The surface this binder covers is a patch of strands and flanking loops on a GFA family protein from Hyphomicrobiales, possibly one domain of a longer chain. It mixes aromatic and aliphatic side chains with aspartates and arginines. The binder, a 75-residue miniprotein, meets it with helices 2 and 3 and a C-terminal tail.

Target sequence: MDADRDVALNSPAAKERVASCGCGNLKVTLRGDPADVYICSCQSCQQKSGGAFTYAAIFSTADAVISGEHRGWRRRGESGRWIDHHFCPTCGYSVFFYGEGFGDDLIGITVGSLSDQDFHKPRRIYWASRRHRWLELPADIPMIDTQ

Starting binder: DFERLKRELRENENSDLLLAELELFERVYRILLRRARREAKTPKGRKSRRRLRRFYRRFYRRFENGKGPFFLPVQ

Modelled complex:
Amino acid sequence: MDADRDVALNSPAAKERVASCGCGNLKVTLRGDPADVYICSCQSCQQKSGGAFTYAAIFSTADAVISGEHRGWRRRGESGRWIDHHFCPTCGYSVFFYGEGFGDDLIGITVGSLSDQDFHKPRRIYWASRRHRWLELPADIPMIDTQ
Amino acid sequence: DFERLKRELRENENSDLLLAELELFERVYRILLRRARREAKTPKGRKSRRRLRRFYRRFYRRFENGKGPFFLPVQ
């Protein structure tokens, strides 16, 4: 058997994903896999999402193309670091964000904007201690409660 | 290199956040390095190498100053 011939099967194409606001005017087209995926349950992240946590993915800006109008709103947290949230001015939905340490290299994506129930599970959960008490999170995901 | 830095952080108490920062930095660095290698022989190669050097310097500046997290957008 020629194992080299079997291993030379087609490699999967790089995935392309589109994060979108509710009305479709703001989109971010993404290539490949995220560098990181996380959940944060701090109060700010609950307020911003309007739910139990923020579920987010970090990509390289080299793999992201933004299209459509957006406005930014910057907030500093208890740690002193800012996050610059970007949302559709028409429908209000937040789609992407920048963090203080991101420079020109990283972009954050709200995972809900991808509309993909099969998207990667979080690598870490931040501020799990501030989650709603009824919420049970997967035990195999590491939790960090520090800032 | 990254493995040595990770080992040093694991030996320190209360280093979980810094370790998470280093692991994220490592993943991003690999993405940028792959791009720089793909573009090495193209007109974009200088820009990719400059971007990689800037990213690396920013990490060291913040790491040496004890500022963290570098990349984690948590509040």
């Amino acid at each position: 058997m020629d194992a080299d011939r079997d291993v030379a099967l087609n490699s999967p194409a790089a995935k392309e994903r589109v994060a979108s606001c509710g009305c479709g005017n703001l989109k971010v087209t993404l290539r490949g896999d995220p560098a990181d995926v996380y959940i944060c349950s701090c109060q700010s992240c609950q307020q911003k999402s309007g739910g139990a946590f923020t579920y987010a993915a970090i990509f390289s800006t080299a793999d992201a193309v933004i299209s459509g109008e957006h406005r930014g709103w910057r907030r500093r947290g208890e740690s002193g670091r800012w996050i610059d949230h970007h949302f559709c001015p028409t429908c209000g939905y937040s789609v992407f964000f920048y963090g203080e340490g991101f420079g020109d290299d990283l972009i954050g994506i709200t995972v809900g904007s991808l509309s993909d129930q099969d998207f990667h599970k979080p690598r870490r959960i931040y501020w799990a201690s501030r989650r709603h008490r009824w919420l049970e999170l997967p035990a195999d995901i590491p939790m960090i409660d520090t800032q | 290199d990254f493995e040595r830095l990770k080992r040093e952080l694991r030996e320190n108490e209360n280093s979980d956040l810094l370790l998470a920062e280093l692991e994220l930095f490592e993943r991003v660095y690999r993405i940028l390095l792959r791009r720089a290698r793909r573009e090495a022989k193209t007109p974009k190669g200088r820009k990719s190498r400059r971007r990689l050097r800037r990213f690396y310097r920013r990490f060291y500046r913040r790491f040496e100053n004890g500022k963290g997290p570098f990349f984690l957008p948590v509040q």

Nothing here is measured; every structure and outcome is a computed prediction. Each mutant is built on, and compared with, the best design so far, called the template. Mutations always lie in the binder.

We begin with R27K and F71P. In helix 2, R27 forms a salt bridge with target D36 and a hydrogen bond to the backbone of target A35; in the tail, F71 rests on target L106. Against the template, the prediction is worse. The mutant cannot be placed reliably, so contacts offer no explanation, though lysine has fewer hydrogen-bonding options than arginine and proline restricts the backbone.

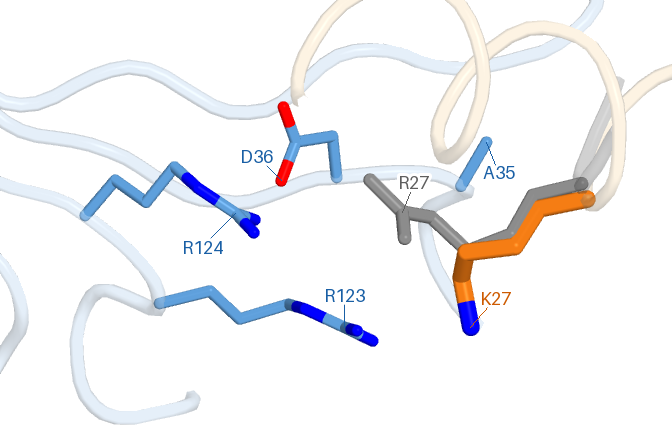
R27K beside target A35, D36, R123 and R124, with the old side chain gray, the new one orange and target residues blue. In every panel, a dashed line is a polar contact in that particular model; only those that persist from model to model count as bonds in the text.

Next come L32M and L72S. L32 grazes target S60, while L72 lies against target Y126. Judged against the template, the predicted hold is neither firmer nor looser. M32 stays peripheral, and S72 hydrogen bonds to target R81 as the tail rearranges its contacts. Polar gains may offset hydrophobic losses. Neither mutation is kept.

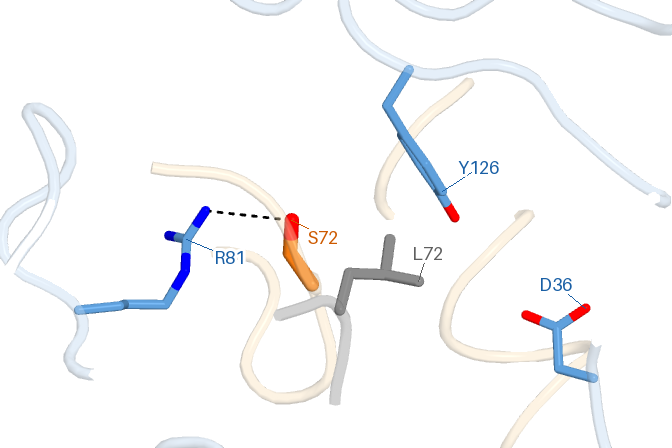
L72S with target D36, R81 and Y126.

R27H and L32F replace the arginine paired with target D36 and the leucine skimming target S60. With both, predicted affinity stays about where it was, and the template stands. H27 keeps the hydrogen bond to target A35 but lacks the salt bridge, while F32 settles on target S60 and L106. The added packing, or less repulsion from target R123 and R124, may compensate.

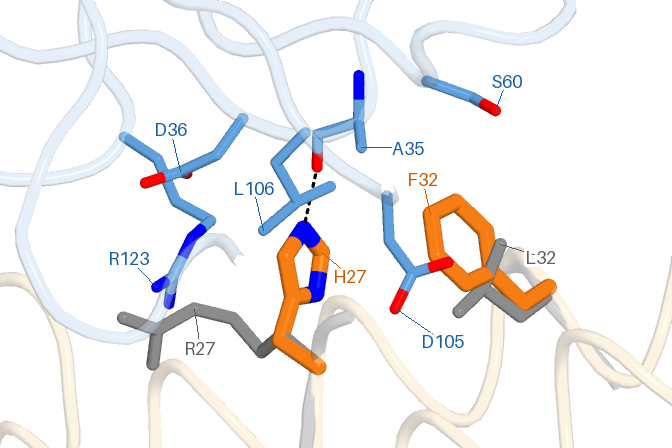
R27H and L32F near target A35, D36, S60 and L106, with the old binder laid onto the new pose.

Now take R58K and V74W. R58, in helix 3, pairs with target D105, and V74 in the tail touches target C40, Y126 and Q147. In this model, the binder appears no better or worse at binding, so neither is retained. K58 bridges to target D104 and D105, suggesting that either positive side chain can serve. W74 meets target Y38, C45 and I83, but binder Q75 loses two hydrogen bonds, perhaps the price of fitting a large ring.

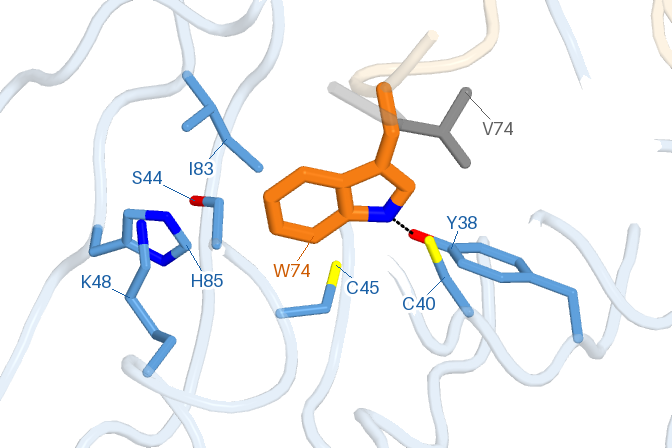
V74W among target Y38, C40, S44, C45 and I83.

A20F and L72R alter a helix 2 alanine lying against target R124 and the tail leucine on target Y126. The predicted consequence is weakened binding, and the pair is dropped. No dependable pose emerges. Phenylalanine may crowd a space suited to alanine, or arginine may be unwelcome near the target's own arginines.

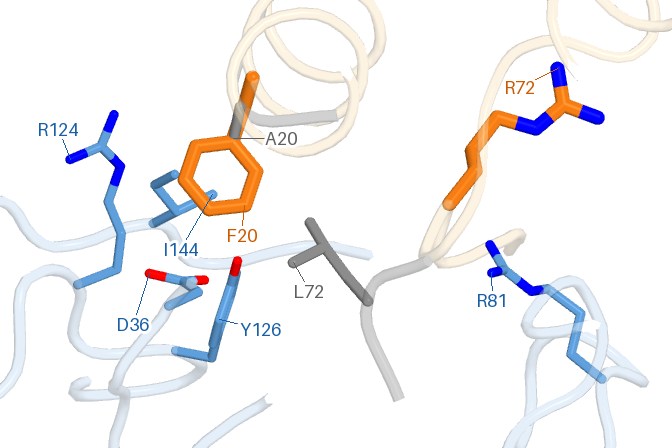
A20F and L72R with target R81, R124 and Y126.

I31T and F55V change one residue in each contacting helix: I31 sits on target A35, and F55 on target D105. Relative to the template, this mutant is computed to be worse and is set aside. Its placement is too uncertain to read, but both mutations remove nonpolar surface, and both new residues are modest helix formers.

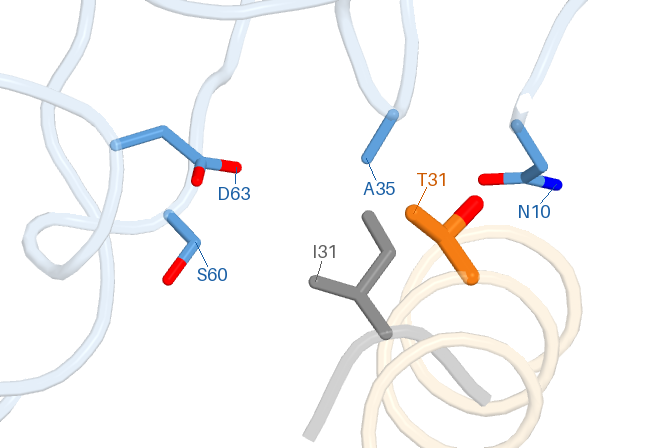
I31T near target A35, S60 and D63.

Consider P43G and F71M. P43, in the loop between helices 2 and 3, has no lasting contact with the target, whereas F71 leans on target L106. The modelled hold is firmer than the template's, and this mutant becomes the new template. G43 remains free of the target and M71 still meets target L106, while two tail contacts disappear. The contacts do not explain the gain; added flexibility at either site might ease the fit.

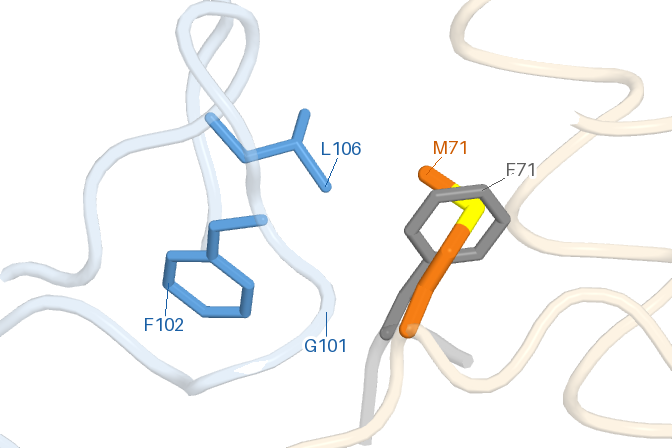
F71M beside target G101, F102 and L106.

L32M returns, now with G68P. L32 only brushes target S60, and G68, early in the tail, has no steady partner. With these mutations, predicted affinity rises, and both are carried forward. M32 just reaches target D105 and P68 makes no steady contact, but binder V74 gains packing against target Y38 and C40. Proline may help set the tail's shape, although its effect is not isolated.

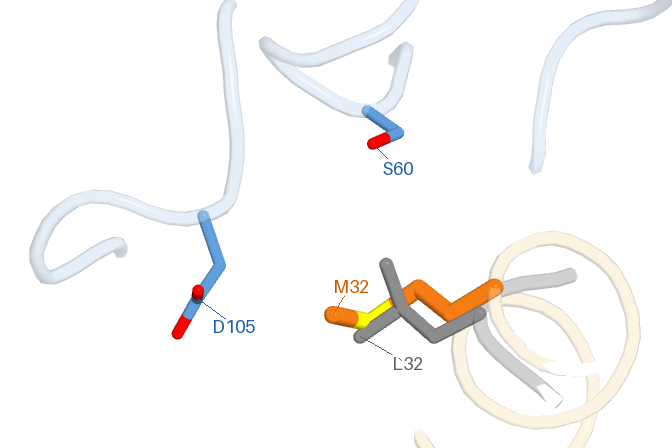
L32M with target S60 and D105.

The next mutant combines E23D and L72S. E23, in helix 2, forms a salt bridge with target R124, and L72 covers target Y126. In the model, the pair leaves the binder far worse at binding, and it is discarded. D23 pairs with both target R123 and R124, but S72 holds nothing steadily, and binder D16, F70 and P73 each lose a contact. Losing the leucine is a plausible cause: unlike in the earlier, neutral L72S mutant, serine finds no compensating hydrogen bond.

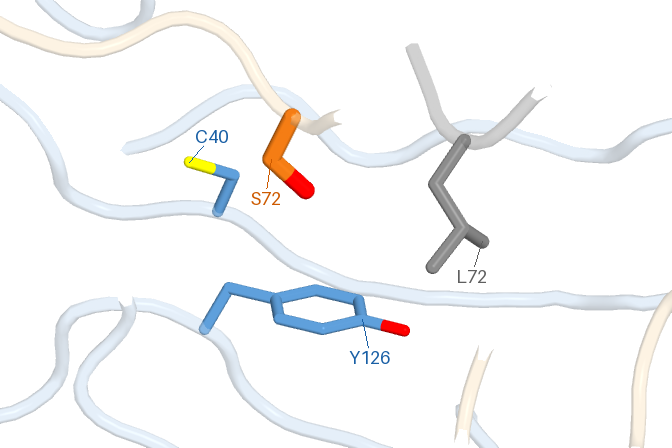
L72S near target C40 and Y126, with the old binder laid onto the new pose.

R54K and F55Y are neighbours in helix 3. R54 has no regular target partner, while F55 lies over target D105. The expected consequence is greatly weakened binding, so the template stays. K54 is likewise unengaged and Y55 still meets target D105, but binder M71 leaves target L106 and binder D16 leaves target I144. The added hydroxyl may disturb how the binder sits, though the local contacts hardly explain so large a loss.

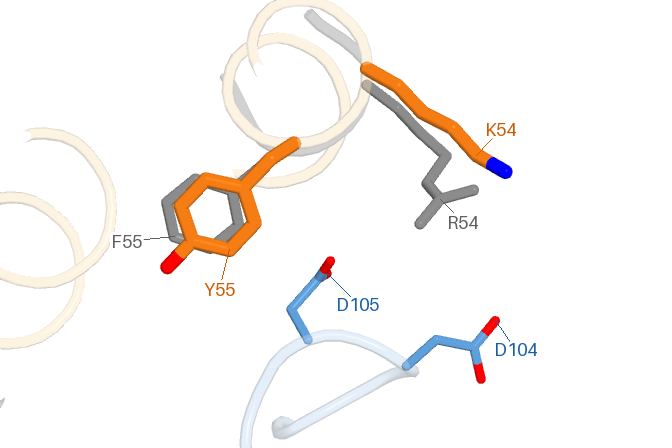
F55Y and R54K beside target D104 and D105.

L17V and F55P replace a helix 2 leucine now at the fringe of target Y126 and I144, and the same phenylalanine over target D105. Compared with the template, the prediction is far worse, and neither is kept. There is no trustworthy pose to inspect. Proline lacks the backbone NH that a helix needs, so distortion of helix 3 is a reasonable suspicion.

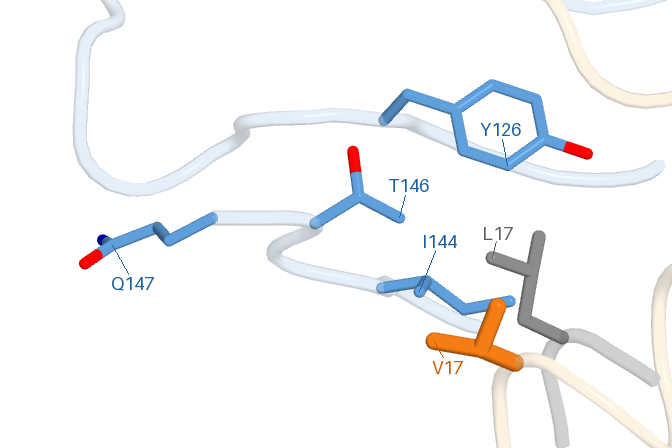
L17V among target Y126, I144, T146 and Q147.

Now E23D is paired with V28A, also in helix 2. E23 bridges to target R124, and V28 contacts target L106. Judged against the template, the predicted grip is firmer, and both mutations are adopted. D23 again engages target R123 and R124. A28 scarcely reaches target A35 and L106, while binder L24 gains contact with target I58. The second salt bridge may help, and the smaller alanine may let the helix settle closer. This also points to L72S as the likelier liability in the earlier pairing.

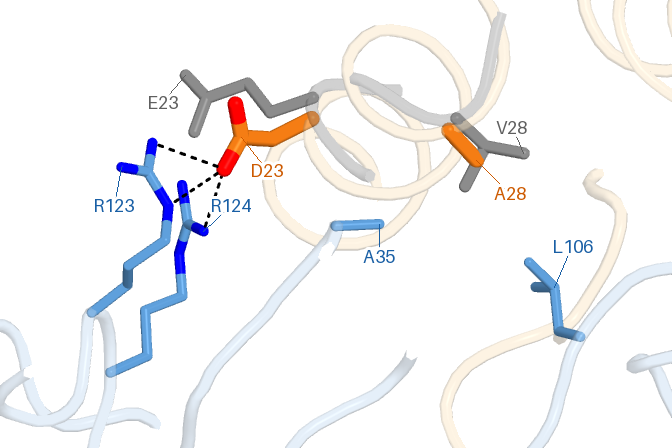
E23D and V28A with target A35, L106, R123 and R124.

R51E and F55N both fall in helix 3. R51 hydrogen bonds to target T61 and the backbone of target D104, and pairs with target D105, on which F55 also rests. With these changes, computed affinity falls sharply, and the template is unchanged. Neither new residue keeps a steady contact, and binder R58 loses its bridge to target D105 too. A negative charge facing this acidic loop is probably repelled, and losing the ring may add to the damage.

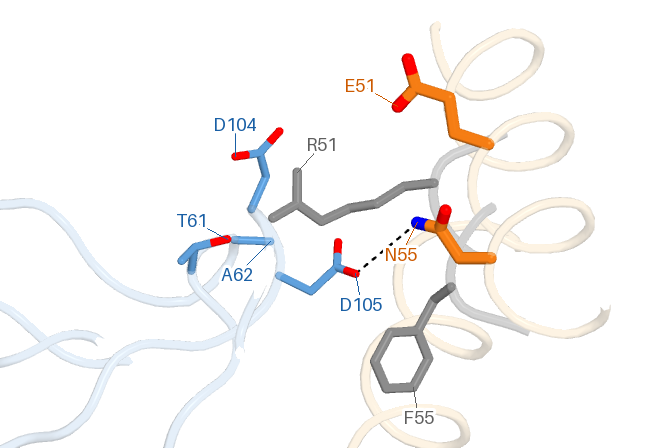
R51E and F55N near target T61, A62, D104 and D105.

K67E and P73V take us back to the tail. K67 has no settled contact, while P73 nestles among target Y38, I58, F97 and F102. In this model, the binder appears better at binding, and the mutant becomes the template. The pose shifts: V73 lies on target C40 and Y126, and binder L72 moves from target Y126 to Y38, I58 and F102. E67 lightly touches target R81, and binder F55 gains target L106. Repacking of the tail, a more suitable charge near that arginine, or both may be responsible.

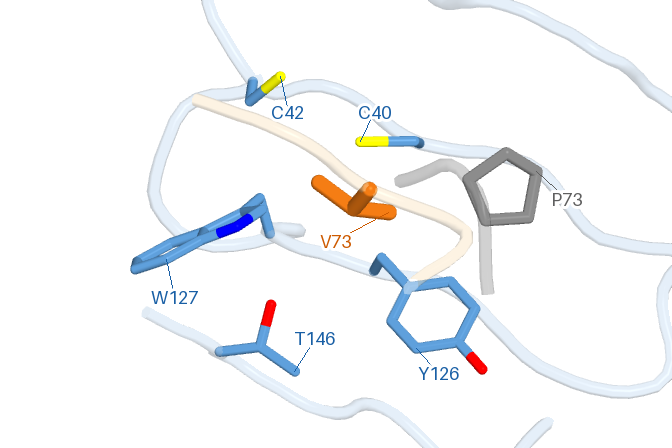
P73V near target C40, C42, Y126 and W127, with the old binder laid onto the new pose.

R30E and K41G change two helix 2 residues, neither in steady contact with the target. The predicted consequence is preserved binding, and the template is retained. The new residues are equally unengaged, which probably explains why the change in charge matters little.

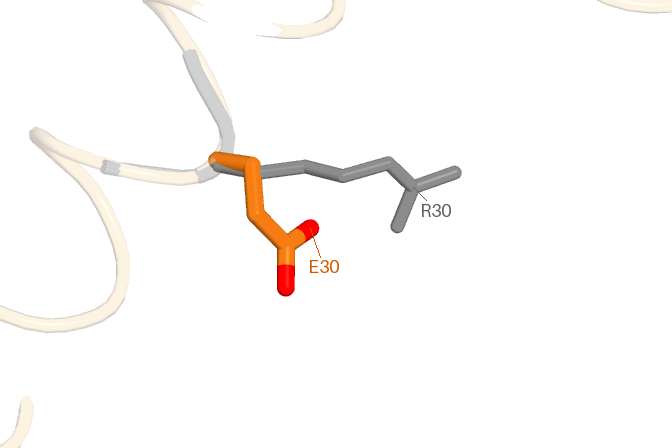
R30E, with no target residue close enough to be drawn.

G66L and L72S replace a loop glycine without a stable partner and the leucine now seated on target Y38, I58 and F102. Against the template, the prediction is worse, and the pair is not adopted. L66 finds no lasting contact, while S72 makes a backbone hydrogen bond with target E100. The pose shifts, bringing binder V73 onto target Y38 and F102, but binder F55 loses target L106 and binder R62 loses target R81. The tail seems to refill the vacated site at a cost elsewhere.

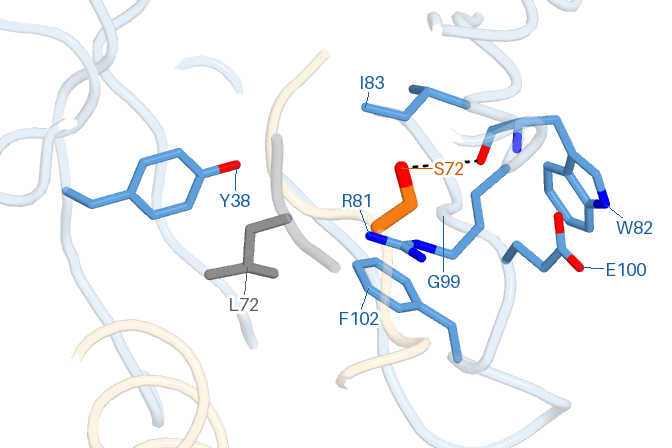
L72S among target Y38, R81, E100 and F102.

The best design is therefore the template carrying E23D, V28A, L32M, P43G, K67E, G68P, F71M and P73V. It is predicted to bind far better than the starting binder, with a confidently modelled interface.

Final binder: DFERLKRELRENENSDLLLAELDLFERAYRIMLRRARREAKTGKGRKSRRRLRRFYRRFYRRFENGEPPFMLVVQ

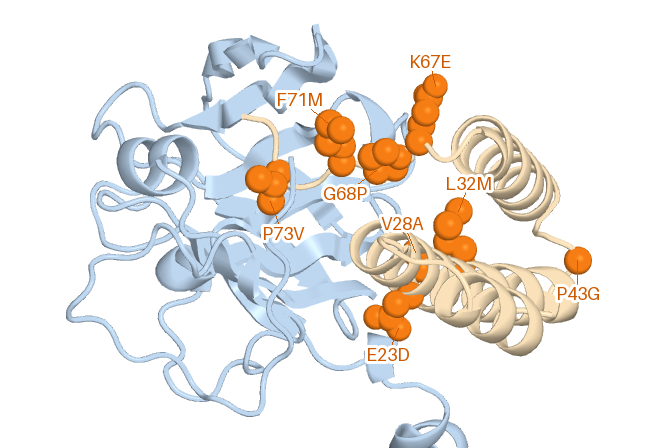
The whole final complex, with the target pale blue, the binder pale orange and side chains that differ from the start as orange spheres.

What, then, does this target want? Because the mutations come in pairs, lessons about single positions remain inferences. Along helix 2, the predictions favor an aspartate at 23 facing target R123 and R124, together with small residues at 20 and 28. Nonpolar side chains at 24 and 31 cover target A35, and a hydrogen-bond donor at 27 holds its backbone. Along helix 3, they favor positive charges at 51 and 58 facing target D105, with phenylalanine at 55 between them.

In the tail, the favored combination is glutamate at 67, proline at 68 and methionine at 71, followed by leucine at 72 on target Y38, I58 and F102 and valine at 73 on target C40 and Y126. Binder positions 30 and 41 appear tolerant. The predictions argue against an acid at 51, against serine at 72, which is neutral at best, and against replacing F55, since every mutant that does so is expected to bind more weakly.